Researcher: The target is the bromodomain of human Peregrin: MQLTPFLILLRKTLEQLQEKDTGNIFSEPVPLSEVPDYLDHIKKPMDFFTMKQNLEAYRYLNFDDFEEDFNLIVSNCLKYNAKDTIFYRAAVRLREQGGAVLRQA

The starting nanobody is: QLQLVETGGGLVKPGGSLRLSCVVSGFLVSDYQMAWVRQAPGKELEWVSSIRVSRGSKYYEDSVKGRFTISTDNAKNTLYLQMSSLKPEDTAVYYCARLIQGLRNSQYWGQGTQVTVSS

Here is the predicted structure of the unmutated complex.
Amino acid sequence: MQLTPFLILLRKTLEQLQEKDTGNIFSEPVPLSEVPDYLDHIKKPMDFFTMKQNLEAYRYLNFDDFEEDFNLIVSNCLKYNAKDTIFYRAAVRLREQGGAVLRQA
Amino acid sequence: QLQLVETGGGLVKPGGSLRLSCVVSGFLVSDYQMAWVRQAPGKELEWVSSIRVSRGSKYYEDSVKGRFTISTDNAKNTLYLQMSSLKPEDTAVYYCARLIQGLRNSQYWGQGTQVTVSS
Repeated sequence: MQLTPFLILLRKTLEQLQEKDTGNIFSEPVPLSEVPDYLDHIKKPMDFFTMKQNLEAYRYLNFDDFEEDFNLIVSNCLKYNAKDTIFYRAAVRLREQGGAVLRQA
Repeated sequence: QLQLVETGGGLVKPGGSLRLSCVVSGFLVSDYQMAWVRQAPGKELEWVSSIRVSRGSKYYEDSVKGRFTISTDNAKNTLYLQMSSLKPEDTAVYYCARLIQGLRNSQYWGQGTQVTVSS
């Protein structure tokens, strides 16, 4: 597969996914200096800025690898945060709305 | 000591306006993503609006776009929510928050201010 059409698809898809994060909760890494126990629970942190960097560094060789990192954004948040938090609800909403974006890509 | 104090709530008729304020101490609102969240009676907490001053970015939940405006006064270290065209469904306790995953401590949330929109 030529990289240019695939990268264009990934950039468009990433932008569409970020549009579903209306609270901008997932745009940057969870700051470990403010959340020092985060890595005790989360093996591979992920966020949209990191995904953009991975995309532009050619680290996504297929759509499944891209989708796996998006799913980490969601699953990490569901794992770390209690169900009664706005973070947990934001991840549930992102899973639903982002899933629709990924099915149409 | 970190402290966020919300004021400005009250009883207002549909179509009315209110301005909520959140006075912050212990950190600069300009350094972090700040948010308004709300909880209606019997409902879960709902994100309303966020601002990241360092990026000049403002974000709104779909149901409040065009009616609510988030802003800051950095000199007073204060966050605002200007609400207009209020509807009964906007009735809730409104909280000011520093919006960051993993912060479970109440010191990053205010105690809330009640907004009631009723005829």

Modeller: Every structure and binding outcome here comes from computation, not measurement.

Researcher: With each chain numbered sequentially, the first variant combines R98→S, G102→V and R104→N in the binder's CDR3 loop. R98 forms a salt bridge with target E34, the G102 backbone hydrogen-bonds to target N81, and R104 to the backbone of target Y80. How does this change binding?

Modeller: It is predicted to erode binding severely, so the starting sequence remains the working design. No reliable pose emerges. Three polar interactions are put at risk together, and the loss cannot be assigned to any one substitution.

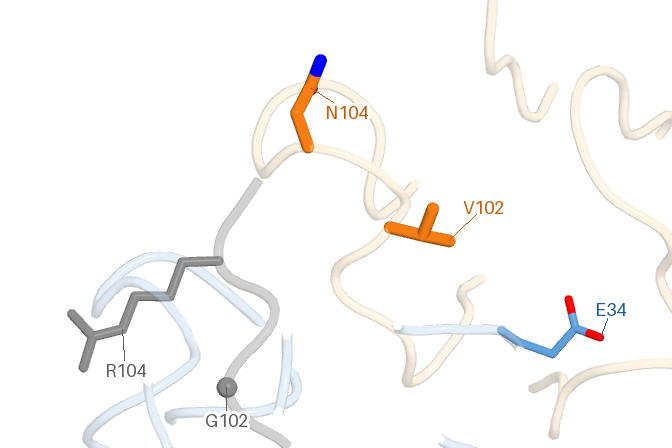
G102→V and R104→N near target E34, with the old binder overlaid on the new pose, old side chains gray, new ones orange and target residues blue. Each close-up shows one of several predicted models, with close polar atoms joined by dashes; the text goes by what most predictions agree on, which may be fewer bonds.

Researcher: Is G102→F alone, at the glycine whose backbone bonds to target N81, likely to hurt the interaction?

Modeller: Yes, the prediction is that it hurts badly, and the substitution is dropped. The binder's placement becomes uncertain. Glycine fits tight spaces and unusual backbone angles, and a phenyl ring may simply have no room here.

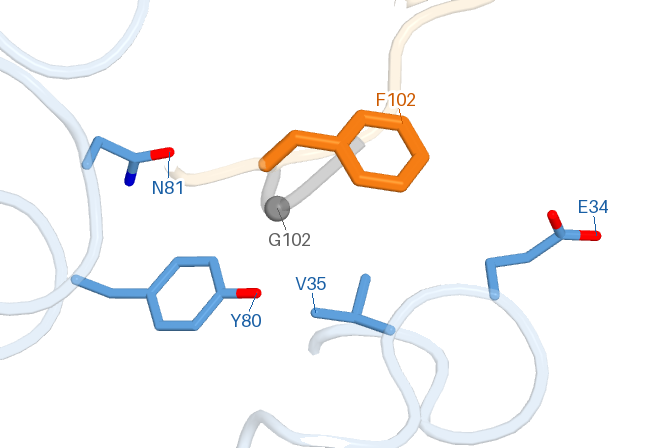
G102→F with target E34, V35, Y80 and N81.

Researcher: G102→Y replaces the same glycine beside target N81 with a ring that can hydrogen-bond. Is this variant predicted to be the better binder?

Modeller: No, it is predicted to be far worse, so glycine stays. There is no trustworthy pose to inspect, but the hydroxyl apparently cannot make up for the ring's bulk.

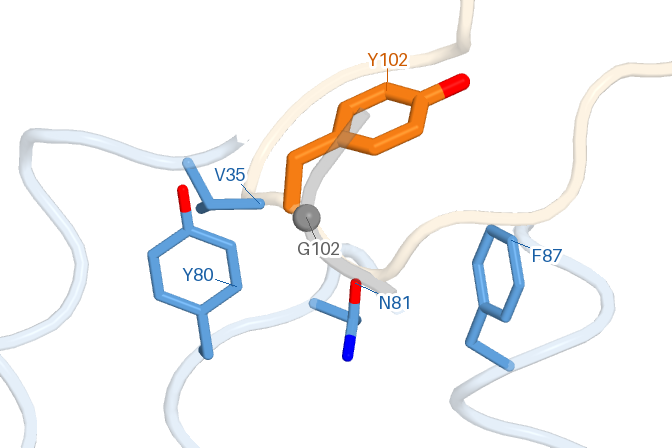
G102→Y with target V35, Y80, N81 and F87.

Researcher: The neighbouring CDR3 residue, L103, only grazes target F87. What does L103→K do to binding?

Modeller: It leaves predicted binding about as it is and is not carried forward. The lysine brushes target H41 and Y80. Binder Q33 lets go of target N24, while binder Y59 and Y32 gain hydrogen bonds to target N24 and E34, respectively. Position 103 is probably exposed enough to tolerate a charge.

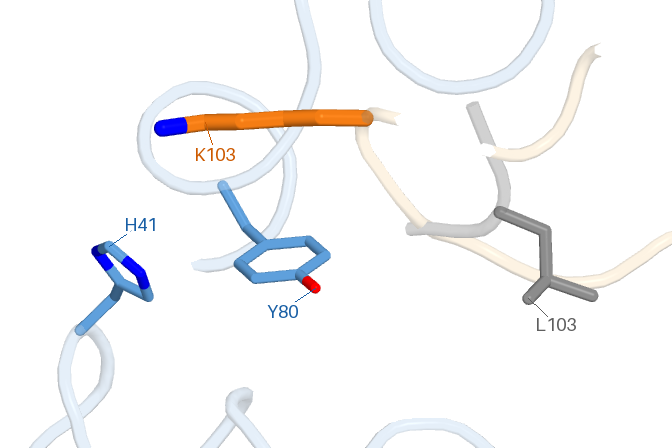
L103→K with target H41 and Y80, the old binder overlaid on the new pose.

Researcher: Q101 in CDR3 nestles among target I25, F26, V30, C77 and F87 and hydrogen-bonds to target N81. Is Q101→F likely to hurt?

Modeller: Yes, it is expected to weaken binding, and Q101 stays. The new contacts cannot be modelled with confidence. Although the pocket is largely hydrophobic, phenylalanine is wider than glutamine and has no amide to offer N81, either of which could matter.

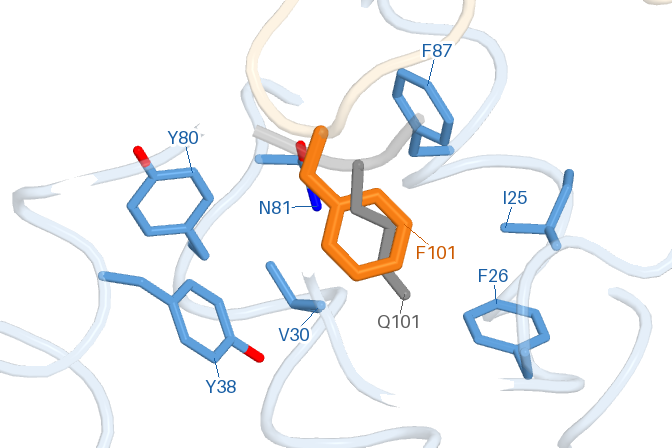
Q101→F with target I25, F26, V30, Y38, Y80, N81 and F87.

Researcher: G102→A adds just a methyl group to the binder glycine that bonds to target N81. Is that predicted to bind better?

Modeller: No, it is predicted to be worse and is set aside, again without a dependable pose. The penalty is smaller than with either ring, which suggests a tight space, perhaps combined with a backbone shape that suits glycine.

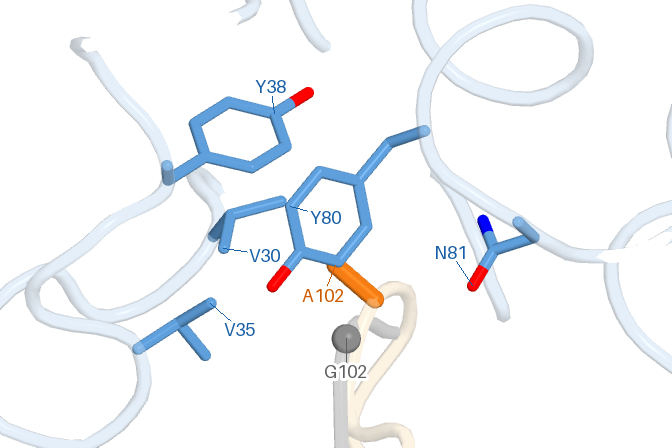
G102→A with target V30, V35, Y38, Y80 and N81.

Researcher: L99 in CDR3 rests against target I25 and F87. Briefly, how does L99→F change binding?

Modeller: It boosts predicted binding, and this variant becomes the working design. F99 keeps both contacts and also reaches target I86. The larger, flat side chain probably covers this hydrophobic patch more completely.

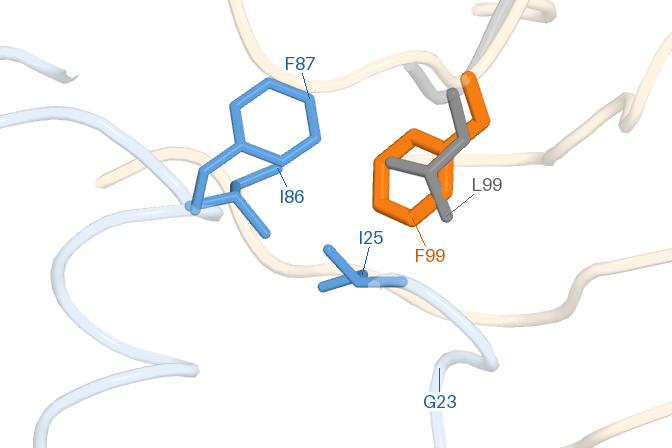
L99→F with target G23, I25, I86 and F87.

Researcher: R52 in the binder's CDR2 makes a salt bridge with target E28. Is R52→N likely to harm the interaction?

Modeller: No, the predicted interaction stays about the same, and the working design keeps R52. Asparagine finds no lasting contact. Binder Q33 loses its hydrogen bonds to target N24 as binder Y59 gains one, and binder Q101 and L103 pick up packing against target I25 and T85. These shifts may offset the missing salt bridge.

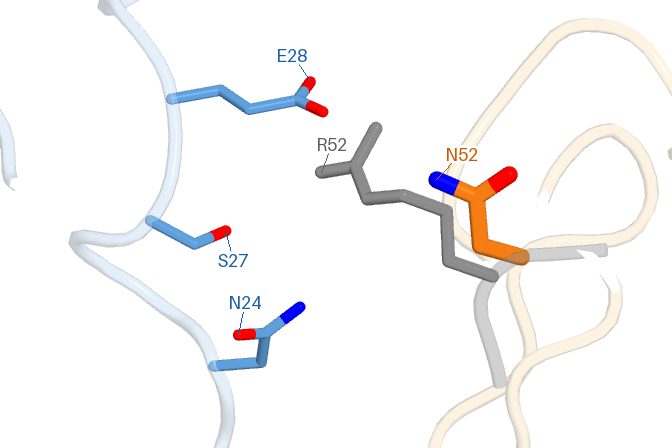
R52→N with target N24, S27 and E28.

Researcher: Binder Q101 now lies against target V30 and F87 and still bonds to target N81. Is Q101→D predicted to be the better binder?

Modeller: No, it is predicted to be much worse and is discarded. No clear binding arrangement appears. Aspartate is shorter and would bring a negative charge into a mostly nonpolar pocket, where shedding water is costly. Together with the phenylalanine result, this points to a need for glutamine's length and neutral amide.

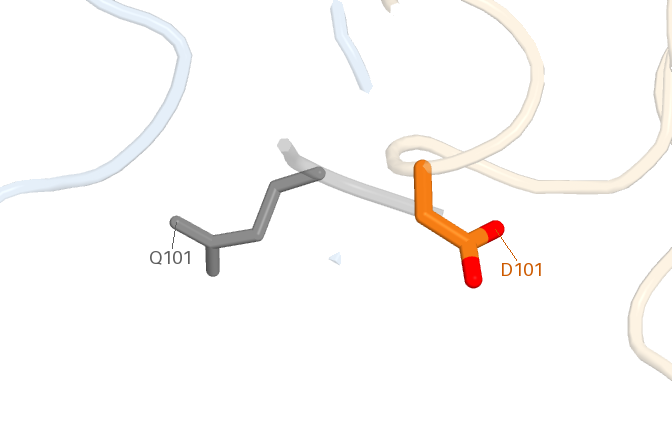
Q101→D, with the old binder overlaid on the new pose and no target residue close enough to draw.

Researcher: Q33 in the binder's CDR1 hydrogen-bonds to the backbones of target G23 and N24, and also bonds to and packs against the N24 side chain. How does Q33→L affect binding?

Modeller: It erodes predicted binding, so it is not adopted. Leucine still touches N24, but its side chain cannot hydrogen-bond. Binder R52 gains contacts with target S27 and E28, while framework residues E44, L45 and W47 lose packing against target R89, I86 and T22. The lost bonds and packing plausibly outweigh the gains.

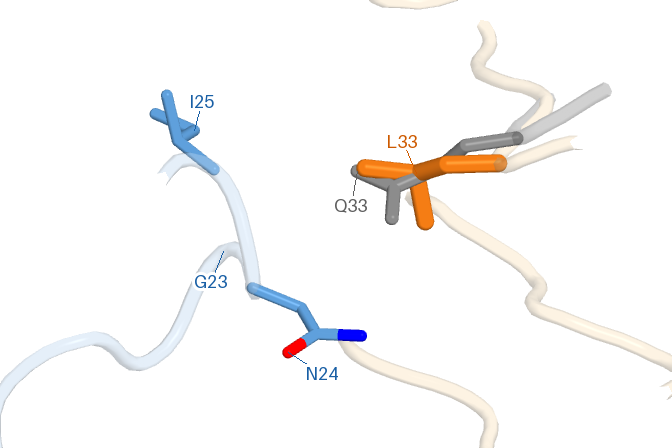
Q33→L with target G23, N24 and I25.

Researcher: The next variant combines R55→K in CDR2 with I100→V and R104→P in CDR3. R55 pairs with target E28, I100 touches target P31 and E34, and R104 leans on target Y80 and bonds to its backbone. Is the combination likely to hurt?

Modeller: No, it is predicted to help, and all three enter the working design. K55 keeps the salt bridge, V100 touches only P31, and P104 has no stable contact. Binder L103 now meets target E34, while binder G102 loses its bond to target N81. These contacts do not explain the gain. Proline might stiffen the loop, but no substitution can be credited alone.

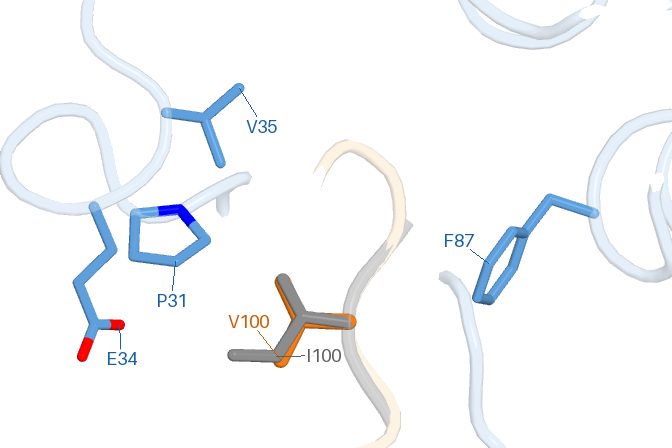
I100→V with target P31, E34, V35 and F87.

Researcher: Binder F99 covers target I25, I86 and F87. Is the F99→N variant predicted to bind better?

Modeller: No, it is predicted to be far worse, and F99 stays. Asparagine trades that packing for a hydrogen bond to the backbone of target G23. Binder W47 gains contacts with target G23, I25 and F87, but binder E44 and L45 lose their hold on target R89. From asparagine to leucine to phenylalanine, the trend suggests that hydrophobic coverage is what counts here.

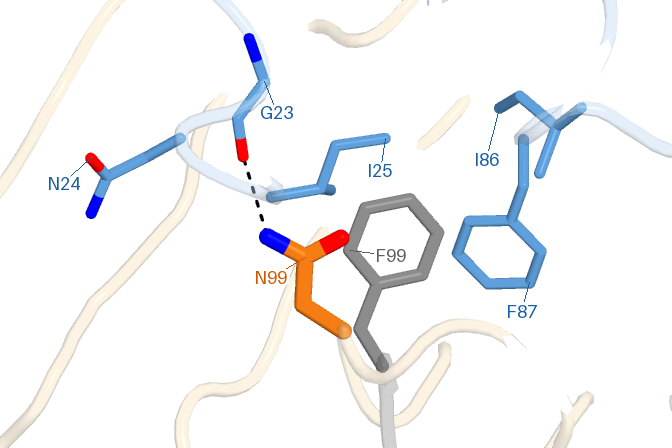
F99→N with target G23, N24, I25, I86 and F87.

Researcher: In the current working design, Q33 touches target N24 and hydrogen-bonds to its backbone and side chain. What does Q33→L do to binding in this setting?

Modeller: It boosts predicted binding and is carried forward. L33 packs against N24, and this time binder R52 takes over the hydrogen bonds to N24, as well as bonding to target S27. That handover may be why a previously harmful substitution helps once binder positions 55, 100 and 104 have changed.

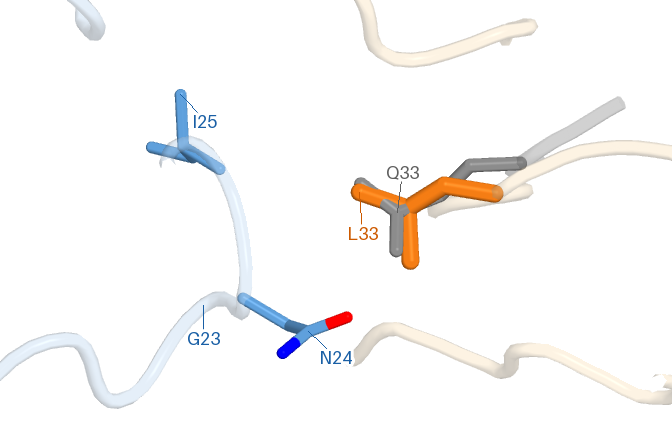
Q33→L with target G23, N24 and I25.

Researcher: N105 in CDR3 makes no persistent contact with the target. Is N105→P likely to hurt?

Modeller: No, it is expected to help slightly, and it joins the working design. Proline makes no persistent contact either, though binder W47 gains packing against target I86. The benefit may be indirect, since proline restricts the backbone and could hold the loop nearer its bound shape.

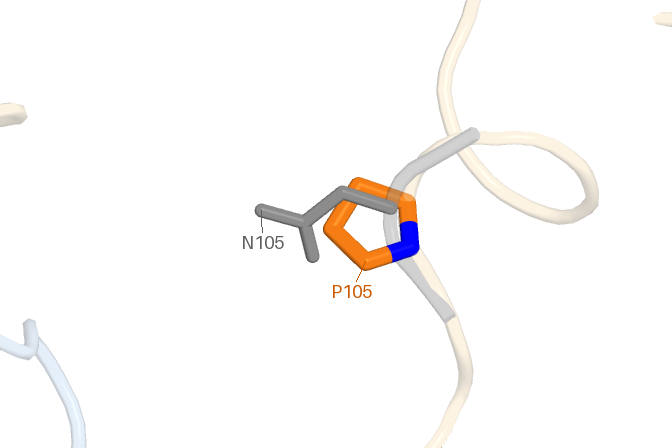
N105→P, with no target residue close enough to draw.

Researcher: Binder V100 sits against target P31. Is V100→I, which restores the starting residue, predicted to be the better binder?

Modeller: No, it is predicted to be slightly worse, so valine stays. Isoleucine still touches P31. Binder L33 gains contact with target I25, but binder W47 and Y59 lose packing against target I86 and T22. The extra carbon finds no new partner and may nudge the binder out of position.

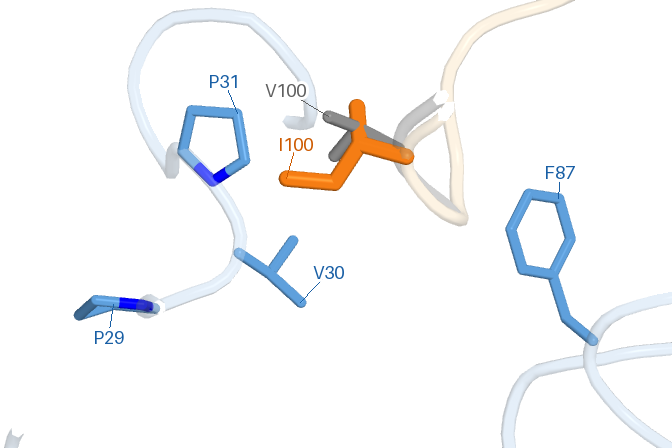
V100→I with target P29, V30, P31 and F87.

Researcher: S54 in CDR2 has no regular partner on the target. How does S54→N change binding?

Modeller: It leaves computed binding essentially unchanged, and S54 is retained. Asparagine has no regular partner either. Binder R52 gains packing against target N24 and binder K55 a salt bridge to target E28, while binder W47 slips off target I86. Exchanging small polar residues outside the contact surface probably matters little.

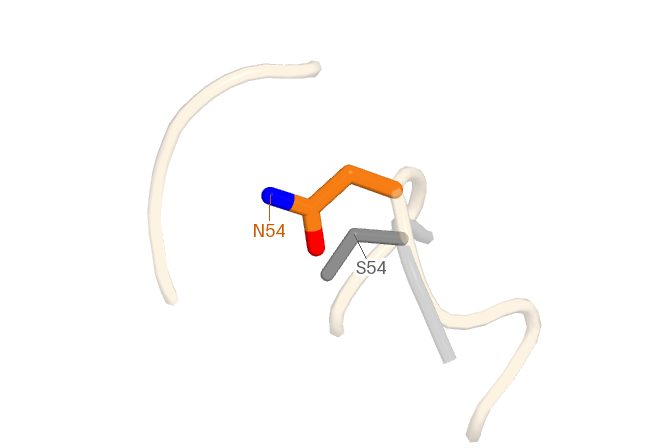
S54→N, with no target residue near enough to show.

Researcher: Consider D31→T in CDR1 with R52→K and K55→E in CDR2. Neither D31 nor K55 holds a steady contact in the working design, while R52 hydrogen-bonds to target N24 and S27 and forms a closely packed salt bridge with target E28. Is this likely to hurt?

Modeller: Yes, predicted binding weakens, and none of the three is kept. T31 stays off the target, K52 retains only the salt bridge, and E55 puts a negative charge near target E28. Both charge repulsion and the loss of arginine's hydrogen bonds are plausible causes, but this variant cannot separate them.

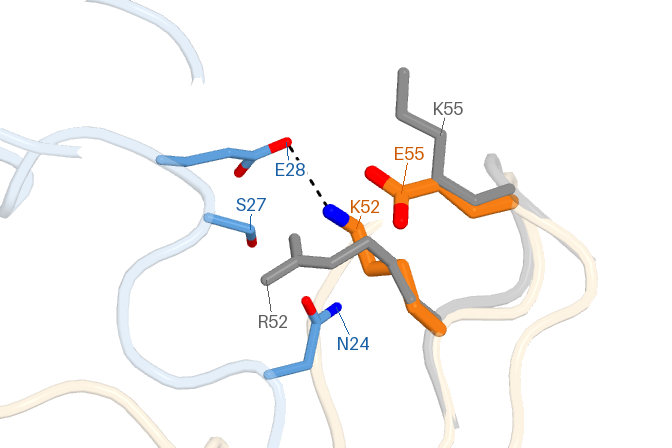
R52→K and K55→E with target N24, S27 and E28.

Researcher: Y108, at the end of CDR3, only skims target E34. Is Y108→V predicted to bind better?

Modeller: No, it is predicted to be far worse, and tyrosine stays. Valine has no lasting target contact. Binder Y32 and K55 gain interactions with target E34 and E28, but binder L33 and R52 each lose one with target N24, and binder W47 leaves target I86. Tyrosine's faint contact cannot explain so large a drop, so its ring may instead support the shape of CDR3.

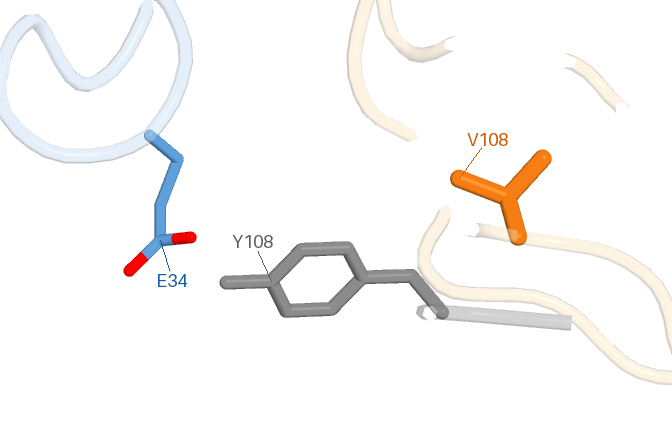
Y108→V with target E34.

Researcher: Which design comes out best overall?

Modeller: The one carrying Q33→L, R55→K, L99→F, I100→V, R104→P and N105→P. It is predicted to bind far better than the starting nanobody, with a confidently modelled interface.

Its sequence is: QLQLVETGGGLVKPGGSLRLSCVVSGFLVSDYLMAWVRQAPGKELEWVSSIRVSKGSKYYEDSVKGRFTISTDNAKNTLYLQMSSLKPEDTAVYYCARFVQGLPPSQYWGQGTQVTVSS

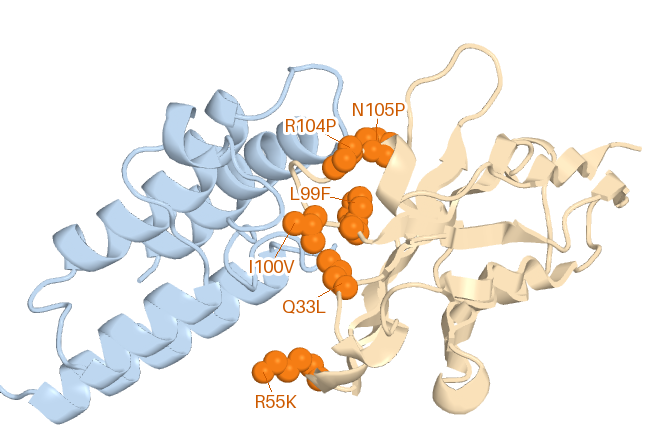
The whole final complex, with the target pale blue, the binder pale orange and the side chains that differ from the start as orange spheres.

Researcher: What does this target want from a binder?

Modeller: The predictions favor a CDR3 with a large hydrophobic ring at 99, over target I25, I86 and F87, and glutamine at 101, packed against target V30 and F87 and bonded to target N81. They favor glycine at 102 and, narrowly, valine over isoleucine at 100, beside target P31. Proline at 105 helps a little, while proline at 104 is supported only as part of a combination.

Around that core, they favor arginine at binder position 52, reaching target N24, S27 and E28. Leucine suits binder position 33, apparently provided that other residues supply the hydrogen bonds to N24. Binder R98 pairs with target E34, and binder Y59 meets target T22 and N24. The framework also takes part, with V37, L45 and W47 against target I86 and E44 paired with target R89, though no variant isolates these contributions.

In the binder, the predictions argue against adding a side chain at 102, placing a ring or a negative charge at 101, putting a small polar residue at 99, or replacing Y108 with valine. More tentatively, they disfavor an acidic residue near target E28.